# Designing a minibinder for a cullin neddylation domain

The target is a cullin neddylation domain-containing protein from Digenea.

Target sequence: MPLTPENQVQSITVKESEPERQETRARADENRRYVIEATIVRVMKARKTLGHGQLVVEVIEQLKSRFVPTPVMIKQRIESLIEREFLARMEDDRRVYRYLA

Starting binder sequence: SDIEEKKERIIERLLRLFVWTLPKYIREFEDEEDPEARRDAIIEFVQGFVSLIRRRLRRVANQ

Modelled complex:
């Protein structure tokens, strides 16, 4: 006897496996990285130039209602944005960033 | 007044964020061998928080 679509869907939904939980966490982590990067770009686009400490403070303040990113997470996203040429370090002070795009 | 209440909440919230964030920020300089560079980075972070507080209070005053 073939299974009804309702039984098949309910069985799948009820029996979430460990790999499915790991995939959900990986998607959440990827979303967090995207949100941090978007916030950095938004702040830098408005400010044009900003020191590292000031940028970290502003990003955390803007995101704290969703999740509180650590300074390490923010630094990693800043470095990714520099590598992709959205930001650059100032020549006279490498702790100051300039918005490129 | 409503404005002064809003300012007080903003100051409290930002100070709590500062207390949470500062030690984590300092840990990123554990590898920094130049003590002057480490000091300057921390001073800049503190100045960043002061600037943030001032900007948020100005925004409230303009509402």
């Amino acid at each position: 006897m073939p299974l009804t679509p309702e039984n098949q869907v309910q069985s799948i939904t009820v029996k979430e496996s460990e790999p499915e939980r790991q995939e959900t966490r990986a998607r959440a982590d990827e979303n967090r990285r995207y949100v941090i990067e978007a916030t950095i770009v938004r702040v830098m686009k408005a400010r044009k130039t900003l020191g590292h400490g000031q940028l970290v403070v502003e990003v955390i303040e803007q995101l704290k209602s969703r999740f509180v990113p650590t300074p390490v997470m923010i630094k990693q996203r800043i470095e990714s944005l520099i590598e992709r040429e959205f930001l650059a370090r100032m020549e006279d002070d490498r702790r100051v960033y300039r918005y490129l795009a | 007044s409503d404005i002064e209440e809003k300012k007080e909440r903003i100051i409290e919230r930002l100070l709590r964020l500062f207390v949470w964030t500062l030690p984590k920020y300092i840990r990123e300089f554990e590898d920094e061998e130049d003590p002057e560079a480490r000091r300057d980075a921390i001073i800049e972070f503190v100045q960043g928080f002061v600037s943030l507080i001032r900007r948020r209070l100005r925004r409230v005053a303009n509402q």

All structures and mutation effects below are inferred from computer predictions, not measured.

## Mutant 1: R55H

R55H in the binder, compared with the starting sequence, produces looser predicted binding. The mutation replaces a long, positive side chain in the second helix with a shorter, mostly neutral ring. Neither sequence docks reliably, so contacts cannot explain the difference. The start remains the parent sequence, the best so far and the base for new mutations.

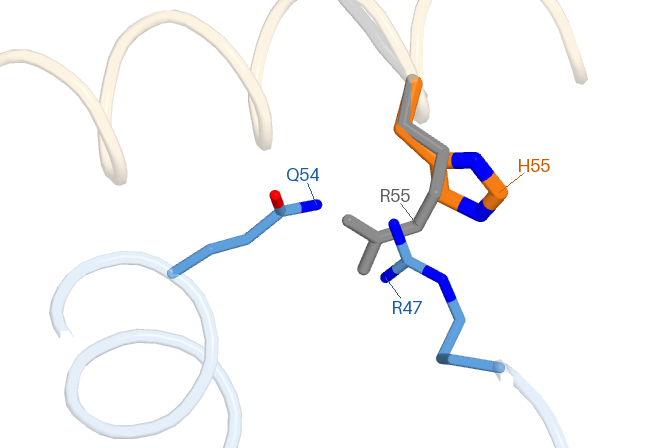
R55H near target Arg47 and Gln54, with the old binder laid onto the new pose, the old side chain gray, the new one orange and target residues blue. Only one of the repeated predictions is pictured each time, with dashes for its possible hydrogen bonds; the discussion ignores those that don't recur across predictions.

## Mutant 2: L17H and F45N

L17H with F45N is predicted to render the binder less potent than the parent sequence. Each helix trades a hydrophobic side chain for a polar one, which could weaken folding or binding. With both poses uncertain, the cause stays open, and the pair is dropped.

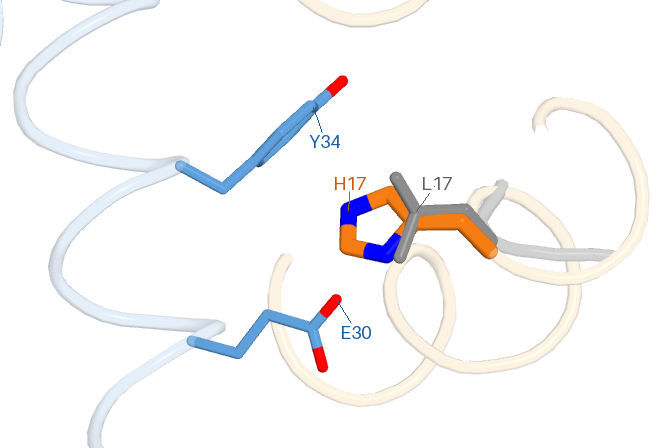
L17H near target Glu30 and Tyr34, with the old binder laid onto the new pose.

## Mutant 3: E44D and R56H

The E44D/R56H mutant's predicted affinity is roughly maintained. In the second helix, an acid becomes shorter and an arginine gives way to histidine. There is still no trustworthy pose to interpret, and the parent sequence stays.

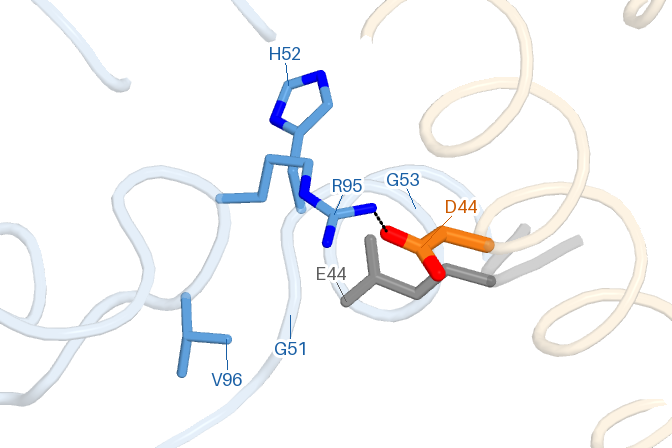
E44D with target Gly51, His52, Gly53, Arg95 and Val96.

## Mutant 4: E28Y and A37V

With E28Y and A37V in place, the binder is predicted to underperform the parent sequence. The first helix swaps an acid for an aromatic ring, and the second gains a branched residue less suited to helices than alanine. Docking remains too uncertain to blame either, and neither is kept.

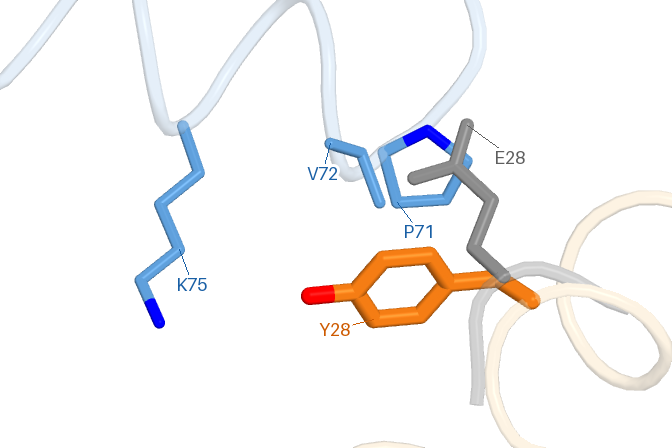
E28Y near target Pro71, Val72 and Lys75, with the old binder laid onto the new pose.

## Mutant 5: E28K and R55M

E28K with R55M produces looser predicted binding than the parent sequence. One reverses a charge in the first helix, and the other removes a charge from the second. No dependable contacts account for the result, and both are discarded.

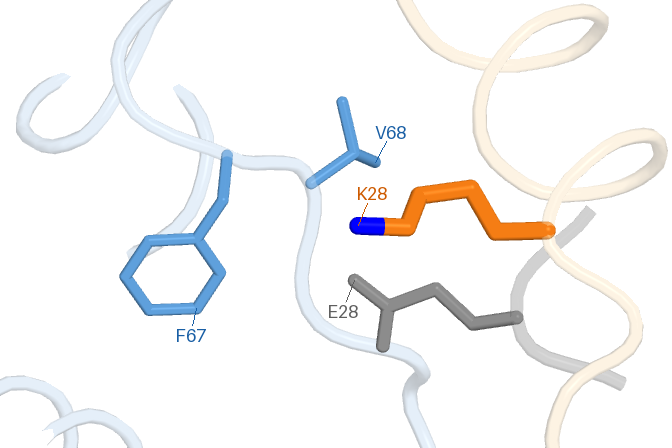
E28K near target Phe67 and Val68, with the old binder laid onto the new pose.

## Mutant 6: E28D and R55Q

E28D with R55Q is expected to leave the binder about as potent as the parent sequence. Binder position 28 stays acidic, while 55 becomes neutral but polar. A tie between unsettled poses says little about either site, and the parent sequence is unchanged.

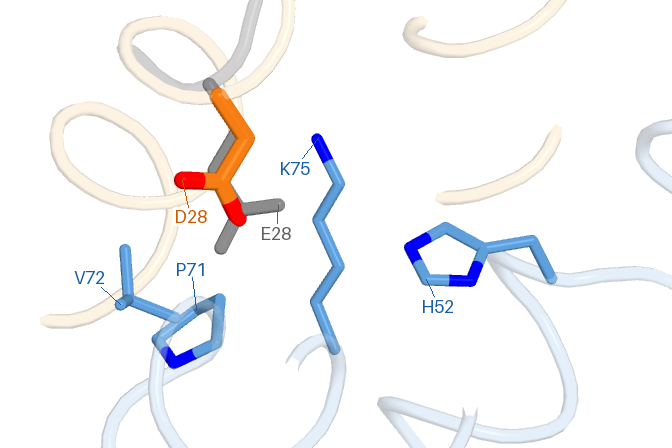
E28D with target His52, Pro71, Val72 and Lys75.

## Mutant 7: K6Q and K24L

The K6Q/K24L mutant's predicted affinity increases, and it becomes the parent sequence. Both mutations lie in the first helix, and the binder now takes a defined pose. Its Leu24 rests against target Pro71, while its Gln6 makes no lasting contact. A proline ring offers a nonpolar surface that plausibly suits leucine better than charged lysine, although the two mutations are not tested apart.

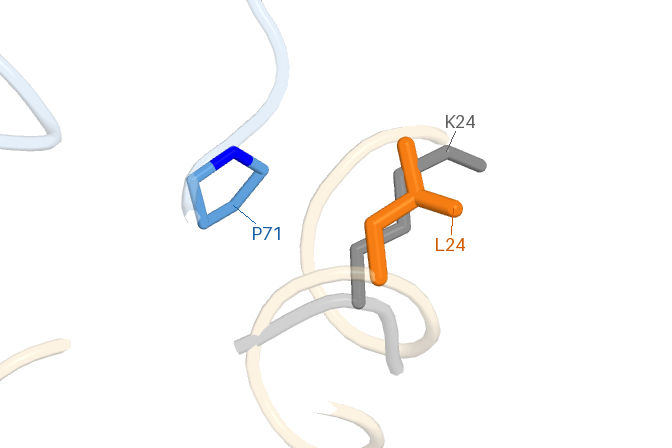
K24L with target Pro71.

## Mutant 8: E44T

With E44T in place, the binder is predicted to underperform the parent sequence, which stays. Glu44, in the binder's second helix, lies against target Gly51 and Gly53, hydrogen bonds to the Gly53 backbone and forms a salt bridge with Arg95. With threonine, the pose becomes unreliable. This short, branched, uncharged residue may be unable to reproduce those contacts, and it is also less favorable in a helix.

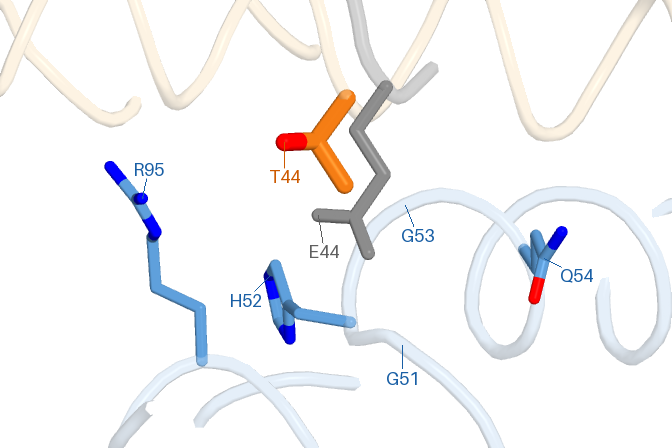
E44T with target Gly51, His52, Gly53, Gln54 and Arg95.

## Mutant 9: T21Q

T21Q produces much tighter predicted binding than the parent sequence and is carried forward. Thr21, in the binder's first helix, packs against target Ile60. Glutamine keeps that contact and adds a hydrogen bond to the backbone of Pro69, in a target loop. Loops often leave backbone groups available for bonding, and glutamine's longer reach and terminal amide probably let it use one.

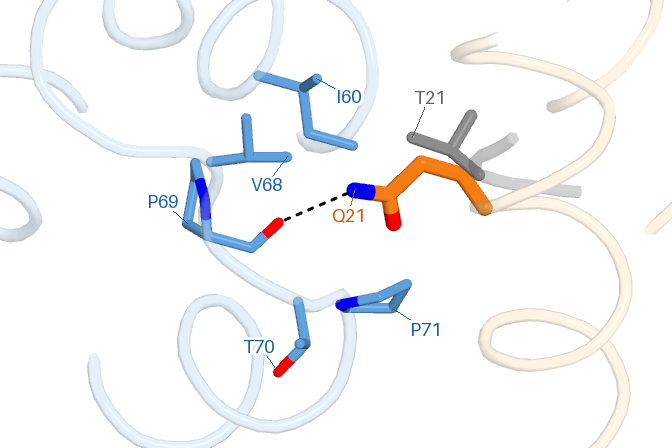
T21Q with target Ile60, Val68, Pro69, Thr70 and Pro71.

## Mutant 10: F29W and A41E

F29W with A41E is predicted to render the binder far less potent than the parent sequence. Before mutation, binder Phe29 in the first helix grazes target His52, and binder Ala41 in the second grazes target Arg95. Afterward, no reliable pose remains. Larger side chains might crowd this edge of the interface, but either could be responsible, and both are dropped.

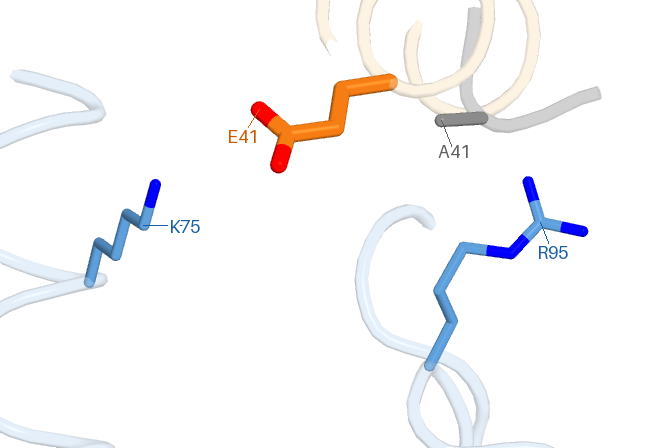
A41E with target Lys75 and Arg95.

## Mutant 11: Q21S and D40G

The Q21S/D40G mutant's predicted affinity decreases sharply, so the parent sequence stays. Binder Gln21 had contacted target Ile60 and Pro69, whereas binder Asp40 only brushed target Arg95. The mutant has no settled pose. Serine is probably too short for the Pro69 hydrogen bond, which threonine also lacks, but glycine may additionally loosen the second helix.

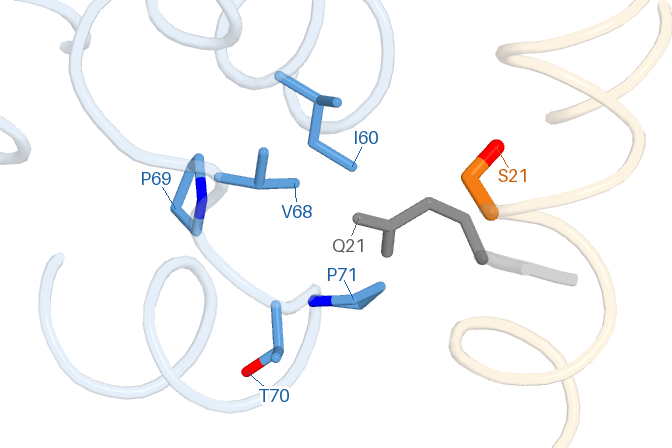
Q21S with target Ile60, Val68, Pro69, Thr70 and Pro71.

## Mutant 12: F29L

With F29L in place, the binder is predicted to underperform the parent sequence, and the mutation is dropped. Binder Phe29 lightly touches target His52, whereas leucine brushes Arg95 instead. Binder Tyr25 gains a hydrogen bond to that arginine, without a net benefit. Contact with His52 may matter, though so faint a touch is a weak explanation.

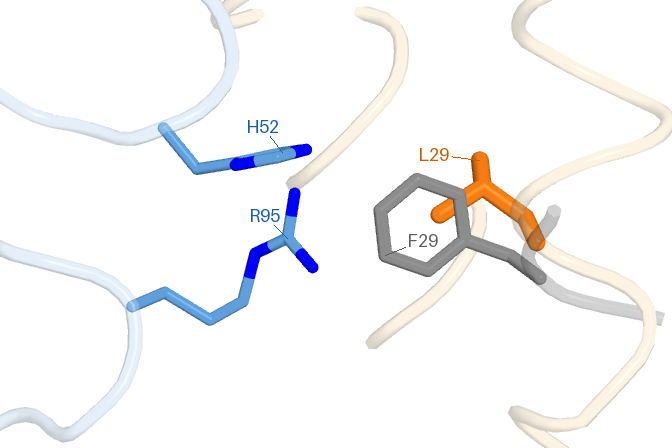
F29L with target His52 and Arg95.

## Mutant 13: F29L and R55T

F29L with R55T produces looser predicted binding than the parent sequence, and neither is kept. Binder Arg55 forms a salt bridge with target Glu58 while sitting near the like charge of Arg47. Threonine removes both the attraction and the repulsion. Neither new residue holds a target contact, although binder Glu28 now packs against target Pro71. Since F29L is unfavorable alone, the loss cannot be assigned to R55T.

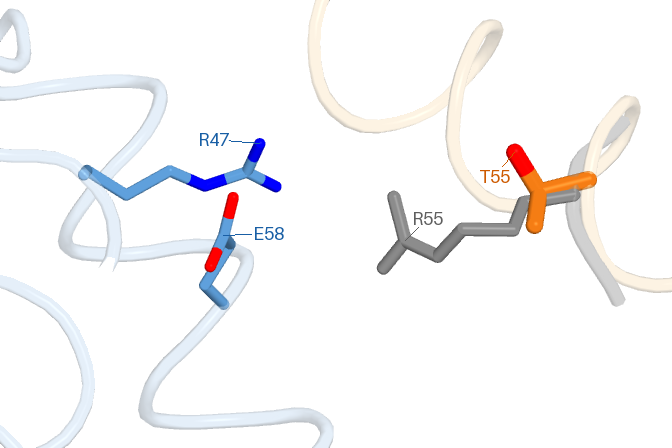
R55T with target Arg47 and Glu58.

## Mutant 14: F49W

F49W is predicted to render the binder more potent than the parent sequence and is adopted. Phe49, in the binder's second helix, contacts target Val57. Tryptophan spans both Val57 and Ile60, which lie about a turn apart on a target helix. Binder Leu17 also gains packing against target Lys64. The larger ring probably helps by covering more of this hydrophobic patch.

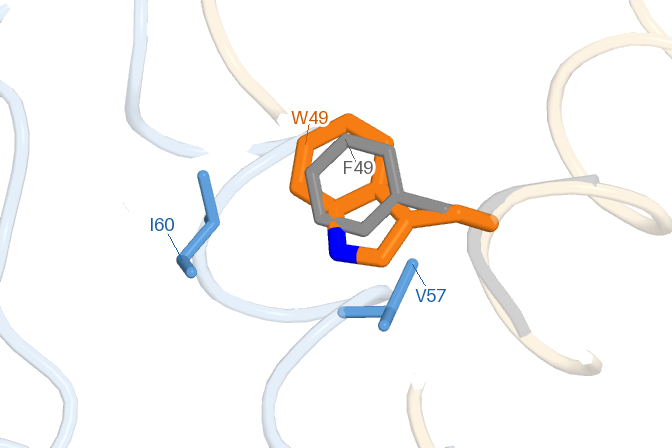
F49W with target Val57 and Ile60.

## Mutant 15: R13E and E28S

The R13E/E28S mutant's predicted affinity increases, making it the new parent sequence. In the binder's first helix, Arg13 has no stable target contact, whereas Glu13 forms a salt bridge with target Lys64, a natural charge match.

Binder Glu28 had packed against target Val72 and formed a salt bridge with Lys75. Ser28 instead sits against Pro71 and makes a backbone hydrogen bond with Lys75. Elsewhere, binder Phe29 settles onto target His52, while binder Leu24 loses contact with target Thr70. The new charge pair and a closer fit around the small serine could both contribute, but their effects cannot be separated.

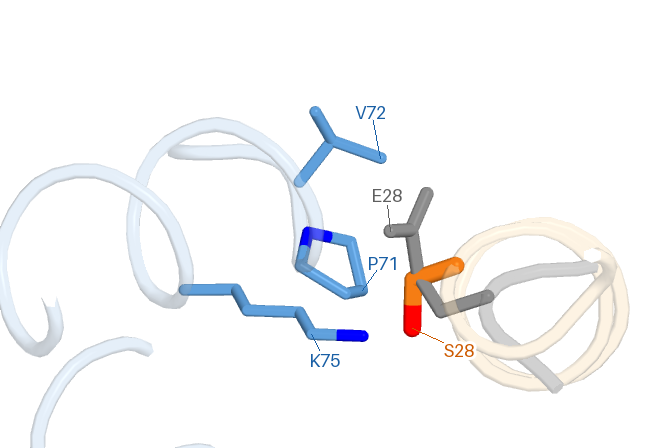
E28S with target Pro71, Val72 and Lys75.

## Mutant 16: G48I and L52R

With G48I and L52R in place, the binder is predicted to underperform the parent sequence, which stays. Both lie in the second helix. Binder Gly48 only skims target Gln54 and Val57, while isoleucine packs against both and Gly53. Binder Arg52 keeps leucine's contacts with target Val57 and Glu61 and adds a salt bridge to Glu61. Binder Leu24 also regains target Thr70.

However, binder Tyr25 loses target Gly53, and binder Glu44 loses both its packing against Gly51 and its hydrogen bond to Gly53. The added bulk may push the binder away from these glycines. Local gains must be weighed against losses elsewhere.

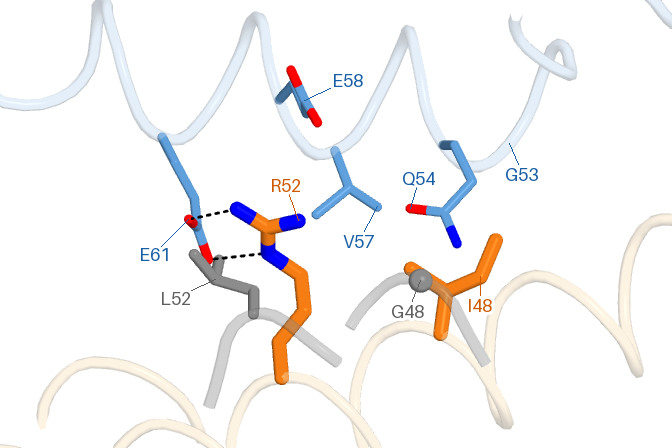
L52R and G48I with target Gly53, Gln54, Val57, Glu58 and Glu61.

## Mutant 17: E44G

E44G produces roughly equivalent predicted binding to the parent sequence and is not adopted. Binder Glu44 packs against target Gly51 and Gly53 and hydrogen bonds to the Gly53 backbone, while glycine only grazes Gly53 and Gln54. Those glutamate contacts therefore appear dispensable here. The earlier E44T loss may reflect threonine's branched shape, or a parent sequence that depended more on Glu44, which then also paired with target Arg95.

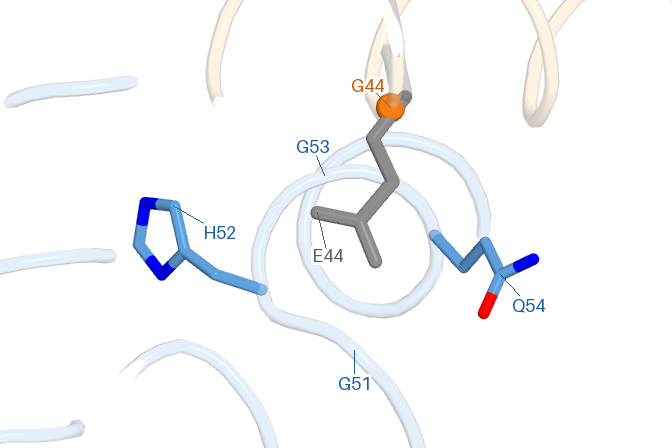
E44G with target Gly51, His52, Gly53 and Gln54.

## Mutant 18: F29M

F29M is expected to leave the binder about as potent as the parent sequence, which is retained. Binder Phe29 packs against target His52, and methionine keeps a light touch there. An aromatic ring thus seems unnecessary. Flexible methionine may preserve a contact that leucine loses, although the two are tested in different parent sequences.

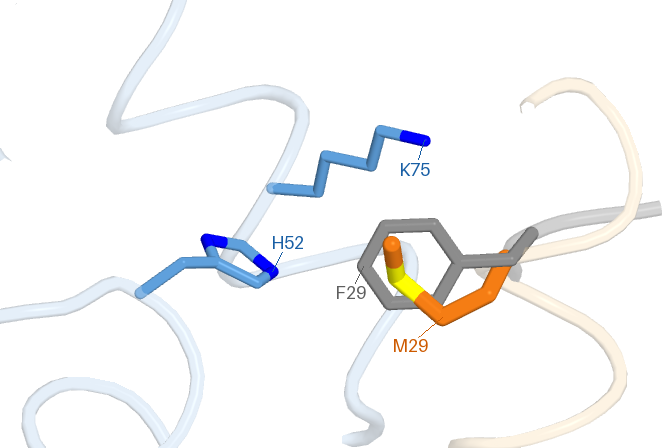
F29M with target His52 and Lys75.

## The final design

The best design is mutant 15, carrying K6Q, R13E, T21Q, K24L, E28S and F49W. It has a confidently modelled interface and is predicted to bind far better than the start.

Final binder sequence: SDIEEQKERIIEELLRLFVWQLPLYIRSFEDEEDPEARRDAIIEFVQGWVSLIRRRLRRVANQ

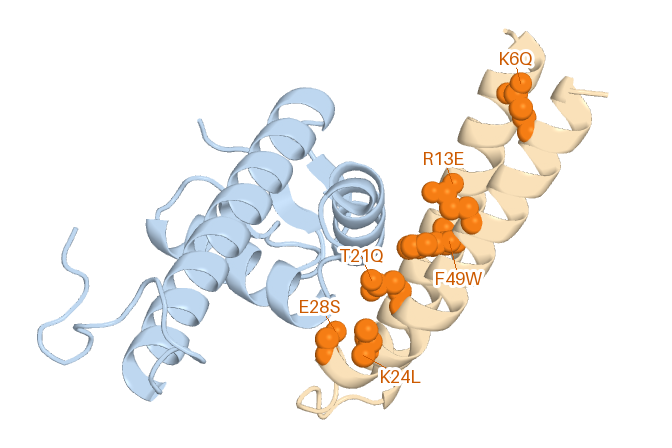
The whole final complex, with the target pale blue, the binder pale orange and side chains that differ from the start as orange spheres.

## What this target wants from a binder

The predictions favor hydrophobic coverage of target Val56, Val57, Ile60 and Pro71, supplied by binder Leu17, Leu24, Tyr25, Phe45, Trp49 and Leu52. The clearest individual preferences are a large aromatic residue at binder position 49 and glutamine at 21, which reaches the backbone of target Pro69.

Around this core, the favored design pairs binder Glu13 with target Lys64, Arg55 with Glu58, and Arg56 with Glu61. These arginines also lie near the target's positive Arg47 and Lys64, respectively, so their net value is uncertain. A small serine at binder position 28 fits beside target Pro71. Position 29 accepts phenylalanine or methionine near target His52, and position 44 accepts glutamate or glycine near target Gly53.

The predictions disfavor threonine at binder position 44 and leucine at 29, at least in the sequences tested. They also disfavor enlarging 29 and 41 together or 48 and 52 together, and pairing serine at 21 with glycine at 40. New contacts are most promising when they leave the existing fit intact.